Nanobody design against an MmcQ/YjbR family protein

The target is an MmcQ/YjbR family DNA-binding protein from Porphyromonadaceae.

Target sequence: MDLETLRSYSLSLPHATEEMPFGEDILVCKVAGKIFIVIWLGEGEPSISLKCDPDYAEELRDRYEGIQPGYHLNKRHWNSVYVDQLPDPLVTKLIRHSWNRVIAGLSRRRRMELQLEPLPE

Starting nanobody, numbered sequentially rather than by an antibody scheme: DVQLVESGGGSVQAGGSLRLSCAASGRTDGIIRMAWFRQAPGKEREFVVAIRWDGSRKSYADSVKGRFTISVDNAKDTVYLQMNSLKPEDTAVYYCAALVIDYEQGEEKTYWGLGTQVTVSS

Co-folded model of the target and the binder:
């Protein structure tokens, strides 16, 4: 799955917005002001960072070489996903999972104001 | 919070070299990426170069590619910018920036240094 497809799919999710905080090398997509995907645009193999249920994250890491702990300290809730090593349907499923995890962390009031409901995974 | 302190700026003749340093302090455990930006008088601040905090995934603006090299020393929480083959067009205030992600809050924040002047004479 190429970078433009990743971007377009992420932005198709309800209330998704994008930002480039360092200009050209990182794309961040948010829902309700909260990050659900980081797309790394610099040198190296294409990768994204996605939020994930901790138990599911460990299962995914054991099953797929292309799914690794987030390179940052908070590795329990975030995966690095190397999109060219994985089937496209799995990548899109994991993007929806991340979006769902983020909205689950919002207050009930905030979810109701924005009419946010979990997506089918 | 993160504090960034730049050093190494100065004046140099065209064709010369300078090495900038940016020391990070405070809550540096959330830093995921470091960058250098620059701003010439009367112009908008522009991206120069970035590096992921682990030393990987470097990005360079086309105008500096091949002349500038970024690196990180995590033991010192310091980022370096080696600037070679300097041109008068490189004259600017150079700002260090840190991108921090708060995974608990799901938010990002950018911290900026105060800048260091680089002047390149013909």
């Amino acid at each position: 799955m190429d970078l433009e497809t990743l971007r377009s799919y992420s932005l198709s999710l309800p209330h998704a917005t994008e930002e480039m905080p360092f200009g050209e090398d990182i794309l961040v997509c948010k829902v309700a002001g909260k990050i659900f995907i980081v797309i790394w645009l610099g040198e190296g193999e294409p990768s994204i960072s996605l939020k994930c249920d901790p138990d599911y994250a460990e299962e995914l890491r054991d099953r797929y070489e292309g799914i690794q702990p987030g390179y940052h300290l908070n590795k329990r809730h975030w995966n690095s996903v190397y999109v060219d090593q994985l089937p496209d349907p799995l990548v899109t499923k994991l993007i929806r999972h991340s979006w769902n995890r983020v909205i689950a962390g919002l207050s009930r009031r905030r979810r109701m104001e924005l009419q946010l409901e979990p997506l089918p995974e | 919070d993160v504090q960034l302190v730049e050093s190494g700026g100065g004046s140099v003749q065209a064709g010369g070299s300078l090495r900038l340093s940016c020391a990070a302090s405070g809550r540096t455990d959330g830093i995921i990426r470091m960058a250098w930006f620059r701003q010439a008088p009367g112009k908008e601040r522009e991206f120069v170069v970035a590096i992921r905090w682990d030393g990987s995934r470097k990005s360079y603006a086309d105008s500096v590619k091949g002349r500038f090299t970024i690196s990180v020393d995590n033991a010192k929480d310091t980022v370096y910018l080696q600037m070679n083959s300097l041109k008068p067009e490189d004259t600017a205030v150079y700002y260090c920036a840190a991108l921090v992600i708060d995974y608990e809050q799901g938010e990002e924040k950018t911290y900026w240094g105060l800048g260091t002047q680089v002047t390149v004479s013909s």

All structures and changes in binding described here are computational predictions, not experimental observations.

1. With Arg57Phe/Thr110Tyr, predicted affinity falls relative to the starting design, which remains the baseline. In CDR2, Arg57 lies against target Trp40 and hydrogen-bonds to the backbone of target Glu45. Phenylalanine cannot make that bond, but it keeps Trp40 and rests along the target's Gly42 to Gly44. In CDR3, Tyr110 adds target Pro21 to threonine's contact with Phe22. Elsewhere, binder Ile32 and Arg52 lose target Tyr71, and either mutation could be responsible.

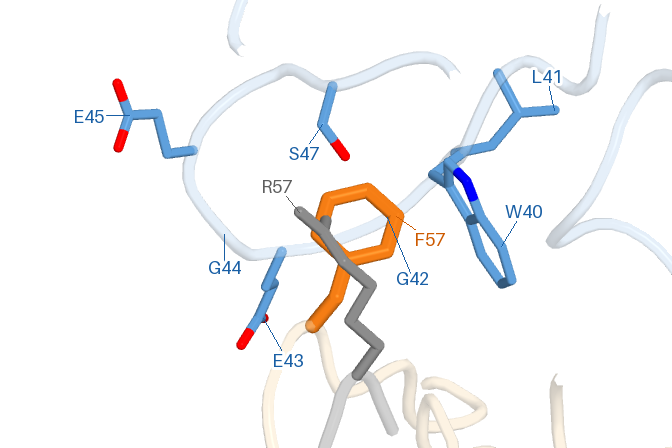
Arg57Phe near target Trp40, Gly42 and Glu45, with the old side chain in gray, the new one in orange and target residues in blue. Dashes in these pictures mark polar contacts in a single prediction; a bond that most other predictions lack is treated as absent in the text.

2. Ile101Leu/Gly106Tyr ranks lower than the baseline. At CDR3 position 101, leucine trades isoleucine's contact with target Ile35 for one with Trp78, which binder Tyr103 loses. Tyr106 preserves glycine's main-chain hydrogen bond to target Ile35 and lays its ring against Lys51. The loop seems to redistribute its packing without benefit.

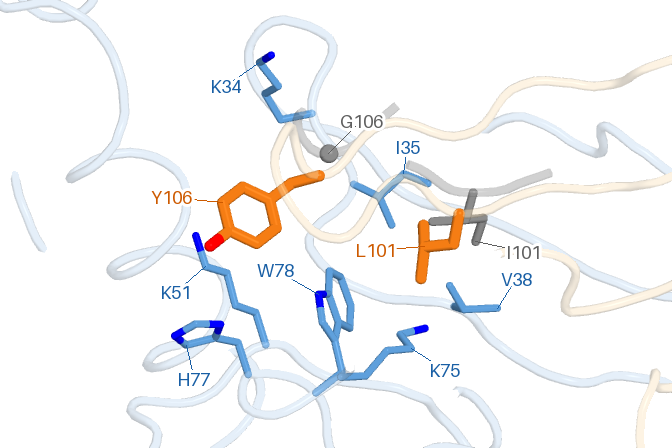
Gly106Tyr and Ile101Leu with target Ile35, Lys51 and Trp78.

3. Ile101Leu/Tyr103His underperforms badly in silico. In the baseline, Ile101 touches target Ile35, while Tyr103 sits against target His72, Asn74 and Trp78. The candidate has no reliable docked structure, so there are no new contacts to interpret. Leu101 is common to this and the previous candidate, which casts suspicion on it without isolating it.

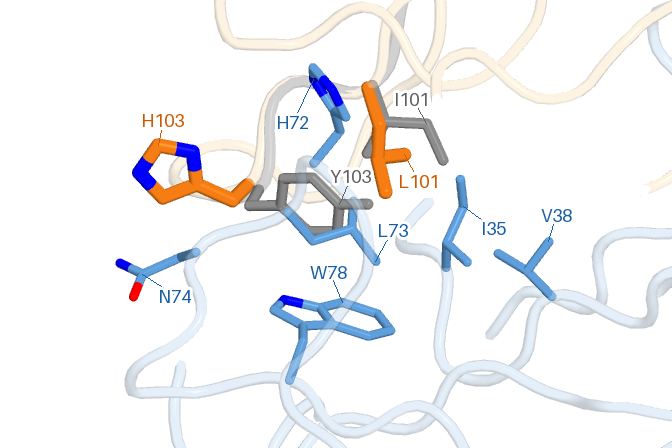
Tyr103His and Ile101Leu beside target Ile35, His72, Asn74 and Trp78.

4. Predicted affinity rises with Arg33Ala/Arg52Ser/Arg57Phe/Gln105Thr, and this candidate becomes the baseline. In CDR1, Ala33 gives up arginine's salt bridge to target Asp25 and its contact with Ile26, but still touches Phe22 and Trp40. Ser52 in CDR2 keeps target Trp40 and loses Tyr71. Phe57 now lies against target Asp25, Trp40, Leu41 and Gly42, and Thr105 in CDR3 retains a backbone hydrogen bond with target Lys34. Binder Phe47 and Ala50 also come into contact with target Phe22. Clearing the long, charged arginines plausibly lets the nanobody settle around the two exposed target rings. Phe57 was also in the first candidate, so its value may depend on these smaller neighbors.

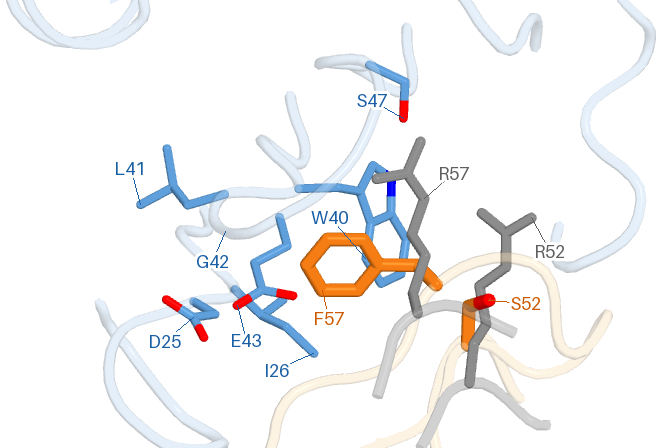
Arg57Phe and Arg52Ser with target Asp25, Trp40, Leu41 and Gly42.

5. Thr105Asp/Thr110Ile outperforms the baseline in silico and replaces it. Ile110 meets target Phe22 as threonine did, but with a wholly nonpolar side chain better suited to an aromatic ring. Asp105 keeps the backbone hydrogen bond with target Lys34 and brings a negative charge near that lysine, although no salt bridge appears. Either could account for the gain, which comes despite binder Gly106 losing its main-chain bond to target Ile35.

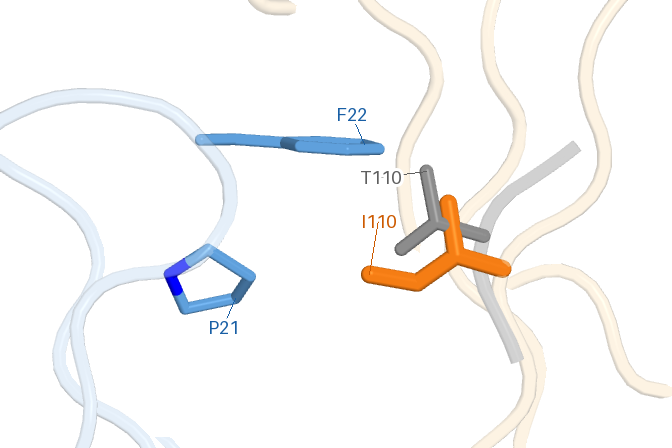
Thr110Ile next to target Pro21 and Phe22.

6. Ser59Ile/Tyr103Glu/Asp105Arg/Glu108Val ranks far lower. In CDR2, Ile59 cannot reproduce serine's hydrogen bond to target Asp25. In CDR3, Val108 gains nonpolar contacts with target Pro21 and Val28 but forfeits the salt bridge to Lys30. Arg105 only grazes target Lys34, a like charge, and Glu103 swaps target Asn74 for a hydrogen bond to Trp78. Binder Ala33 and Phe47 also come away from target Phe22. The added contacts seem a poor exchange for the polar pairings and ring packing lost.

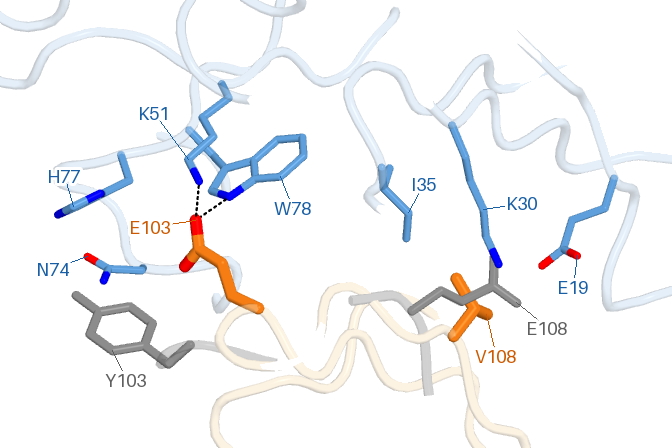
Glu108Val and Tyr103Glu among target Lys30, Ile35, Asn74 and Trp78.

7. For Ala33Pro/Phe57Ser/Tyr103Gly/Asp105Thr, predicted affinity falls sharply. Phe57 spans target Asp25, Ile26, Trp40, Leu41 and Gly42 in the baseline, whereas serine reaches only Trp40. Thr105 loses the hydrogen bond with target Lys34. Pro33 picks up target Ile26, and Gly103 exchanges target Asn74 for a backbone bond to Trp78. The missing ring at 57 is the most visible cost, though it is not tested alone.

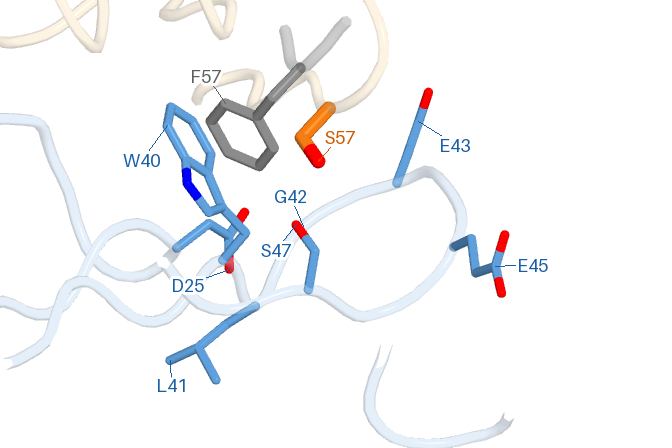
Phe57Ser facing target Asp25, Trp40, Leu41 and Gly42.

8. Met34Leu/Ile110Tyr underperforms by a wide margin in silico. CDR1 position 34 hardly reaches target Phe22 with either side chain, so any effect there is probably on the nanobody's own core. Tyr110 again touches target Pro21 and Phe22, while binder Leu99 loses Pro21 and Tyr103 loses target Asn74. Both candidates carrying Tyr110 rank lower, suggesting that the ring is too bulky here.

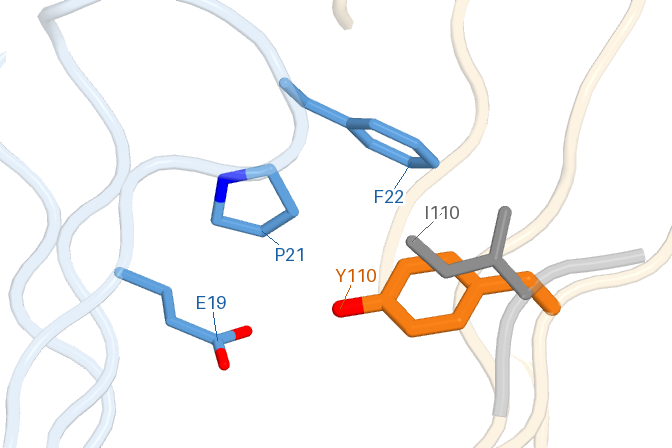
Ile110Tyr with target Glu19, Pro21 and Phe22.

9. The Lys58Arg/Glu107Arg candidate ranks lower. Both positions are peripheral: 58 in CDR2 shifts from brushing target Gly42 to brushing Glu43, and 107 in CDR3 stays near target Gly33 while leaving Lys34. Binder Gly106 regains its bond to target Ile35, but Ile101 loses target Trp78. The contacts explain little, although turning an acid into a base near a target lysine is probably unfavorable.

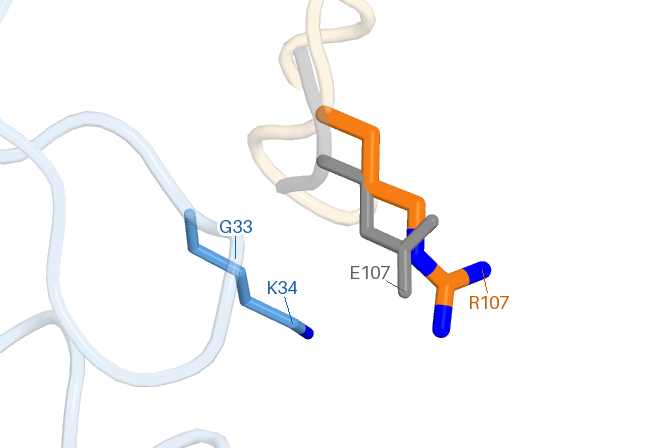
Glu107Arg near target Gly33 and Lys34.

10. Ile32Leu/Ala97Tyr/Asp105Leu/Gly106Pro brings a large fall in predicted affinity. In CDR1, Leu32 keeps a faint contact with target Val38 but loses those with Trp40 and His72. Tyr97, at the base of CDR3, puts a large ring where alanine already meets target Phe22. The backbone bond with target Lys34 passes from position 105 to Pro106. Binder Ala33 loses target Trp40 and Leu99 loses target Pro21, as might be expected if extra bulk pries the surfaces apart.

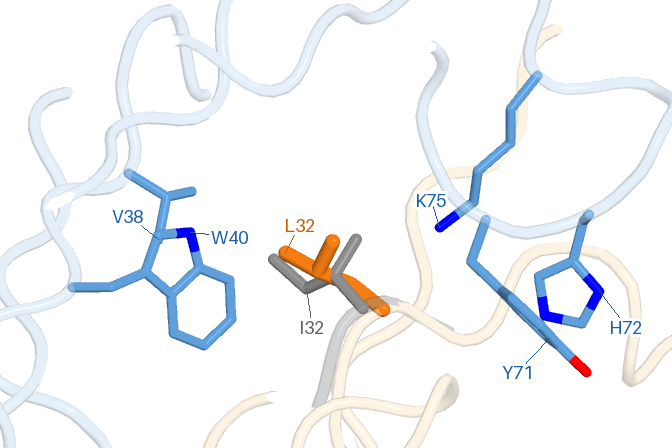
Ile32Leu with target Val38, Trp40 and His72.

11. Ala35Phe/Phe57Ile ranks far below the baseline. The prediction gives no dependable binding arrangement, so only the old contacts offer clues. Ala35 in CDR1 directly touches target Phe22, and a phenylalanine there may fill the space that the target's ring needs. Ile57 also removes the flat aromatic surface that lay against target Trp40 and its neighbors.

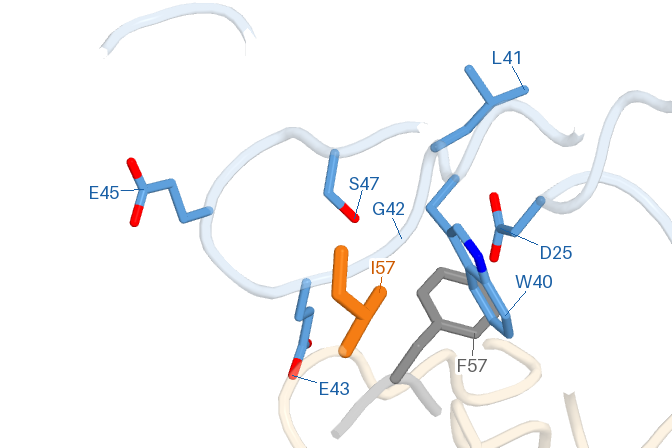
Phe57Ile beside target Asp25, Trp40 and Leu41.

12. Predicted affinity falls with Ile32Trp/Met34Tyr. Isoleucine makes only light contact at 32, whereas tryptophan spreads across target Val38, Trp40, Ser49, Tyr71 and Trp78. Tyr34 remains as marginal to target Phe22 as methionine was, and binder Tyr103 loses target Asn74. The broader contact does not explain the result. Tyrosine may fit poorly at 34, which normally points into the nanobody core.

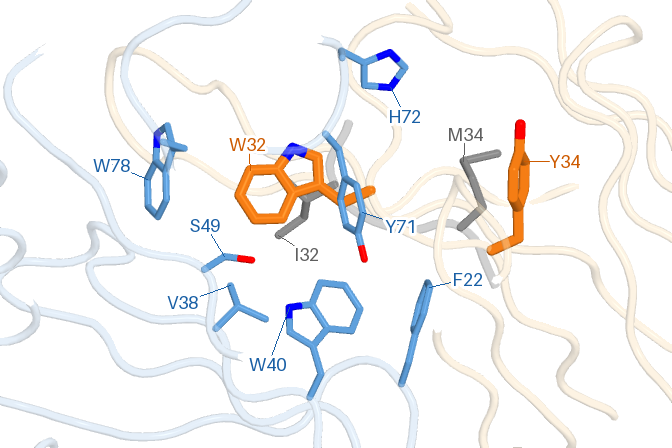
Ile32Trp and Met34Tyr with target Phe22, Val38, Trp40, Tyr71 and Trp78.

13. Phe57Val/Ile101Gly/Tyr103Leu/Gly106Ile underperforms in silico. Valine, like serine before it, holds only target Trp40 out of the patch that Phe57 covers. Gly101 has no side chain to offer target Ile35 and Trp78, and neither Leu103 nor Ile106 engages the target consistently. Binder Glu108 gains a bond to the backbone of target Ile35, but this apparently cannot offset the lost packing in CDR2 and CDR3.

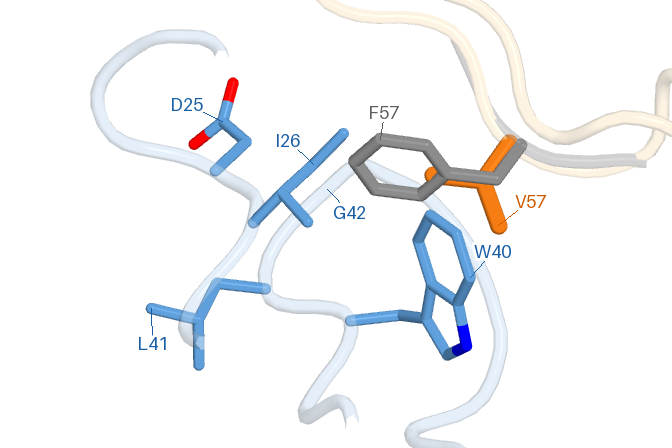
Phe57Val with target Asp25, Ile26, Trp40, Leu41 and Gly42.

14. Ala33Leu/Trp53Tyr/Ile101Phe/Asp105Glu ranks lower, and the nanobody shifts on the target. Leu33 reaches target Ile26 as well as Phe22 and Trp40, but binder Ala50 and Ala97 lose Phe22, perhaps because the larger residue holds that ring away. In CDR2, Tyr53 fails to keep tryptophan's contact with target His72. Phe101 retains target Trp78 but not Ile35, and Glu105 loses the hydrogen bond with target Lys34 despite keeping the charge.

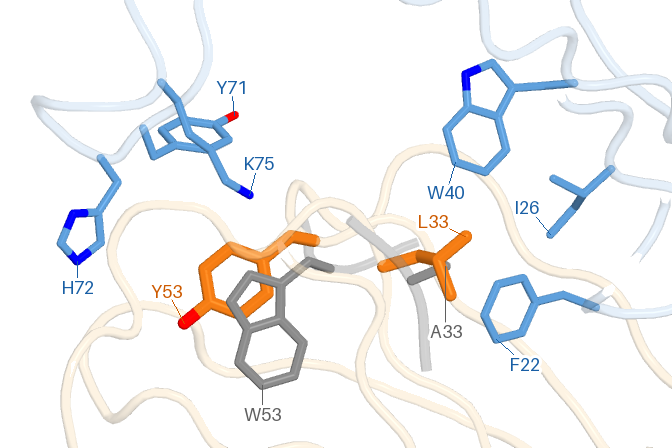
Ala33Leu and Trp53Tyr with target Phe22, Ile26, Trp40 and His72.

15. With Asp29Glu/Ala33Asp/Ala35Leu/Leu99Ile, predicted affinity falls steeply. No trustworthy complex emerges. In the baseline, Asp29 in CDR1 touches target Leu73, while Ala33, Ala35 and CDR3's Leu99 all line the site for target Phe22. Asp33 would put a charge between target Phe22 and Trp40, Leu35 would crowd the site, and Ile99 would reshape its wall. Any of these could be disruptive.

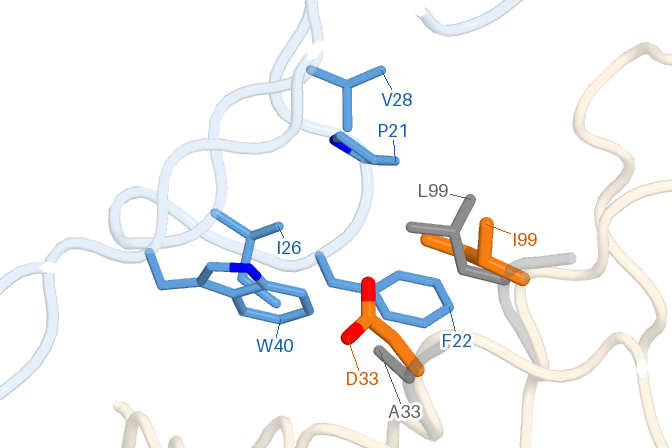
Leu99Ile and Ala33Asp laid onto the baseline's pose, with target Pro21, Phe22, Ile26 and Trp40.

16. Tyr103Pro/Gly106Asp ranks higher and is carried forward. Gly106 only skims target Lys34 and Ile35, whereas aspartate lies against Lys34 and Lys51, forms a salt bridge with Lys51 and restores the main-chain bond to Ile35. An acid suits this pair of lysines in a way that the tyrosine, proline and isoleucine tried here do not. Pro103 gives up target Asn74 and has no persistent contact, though it may stiffen the loop. Binder Ile32 firms up against target Val38 and Trp40, and Ile101 gains target Leu73. The salt bridge is the likeliest contributor, but the mutations are not tested separately.

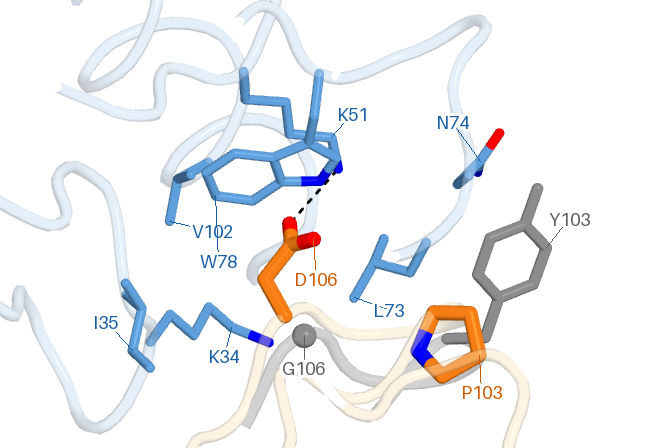
Gly106Asp and Tyr103Pro with target Lys34, Ile35, Lys51 and Asn74.

The best design overall is this last candidate, which ranks far higher than the start and has a confidently predicted interface. It carries Arg33Ala/Arg52Ser/Arg57Phe/Tyr103Pro/Gln105Asp/Gly106Asp/Thr110Ile.

Final sequence: DVQLVESGGGSVQAGGSLRLSCAASGRTDGIIAMAWFRQAPGKEREFVVAISWDGSFKSYADSVKGRFTISVDNAKDTVYLQMNSLKPEDTAVYYCAALVIDPEDDEEKIYWGLGTQVTVSS

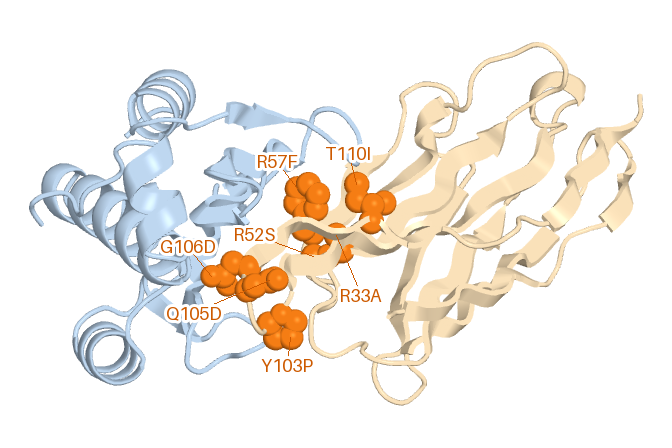
The whole final complex, with the target in pale blue, the nanobody in pale orange and side chains that differ from the start as orange spheres.

The predictions favor a nonpolar pocket for the target's loop residue Phe22, with alanines at binder positions 33, 35, 50 and 97, framework Phe37 and Phe47, and aliphatic Leu99 and Ile110. Target Trp40 is best served by Ile32, small residues at 33 and 52, and an aromatic ring at 57, with Ser59 hydrogen-bonding to target Asp25 nearby. Binder Ile101 covers target Ile35, Leu73 and Trp78, while Trp53 and Asp54 meet target His72 and Tyr71.

Along the target's lysine-bearing strands, the predictions favor an acidic CDR3: Asp105 by Lys34, Asp106 paired with Lys51, and Glu108 paired with Lys30 despite the nearby target Glu19. Binder position 103 needs no direct contact and accepts proline in that setting.

Because every candidate combines mutations, the warnings are inferences. The predictions disfavor added bulk at binder positions 33, 35, 97 and 110, loss of the ring at 57, replacement of Ile101 or core Met34, and positive charge at 105 or 107.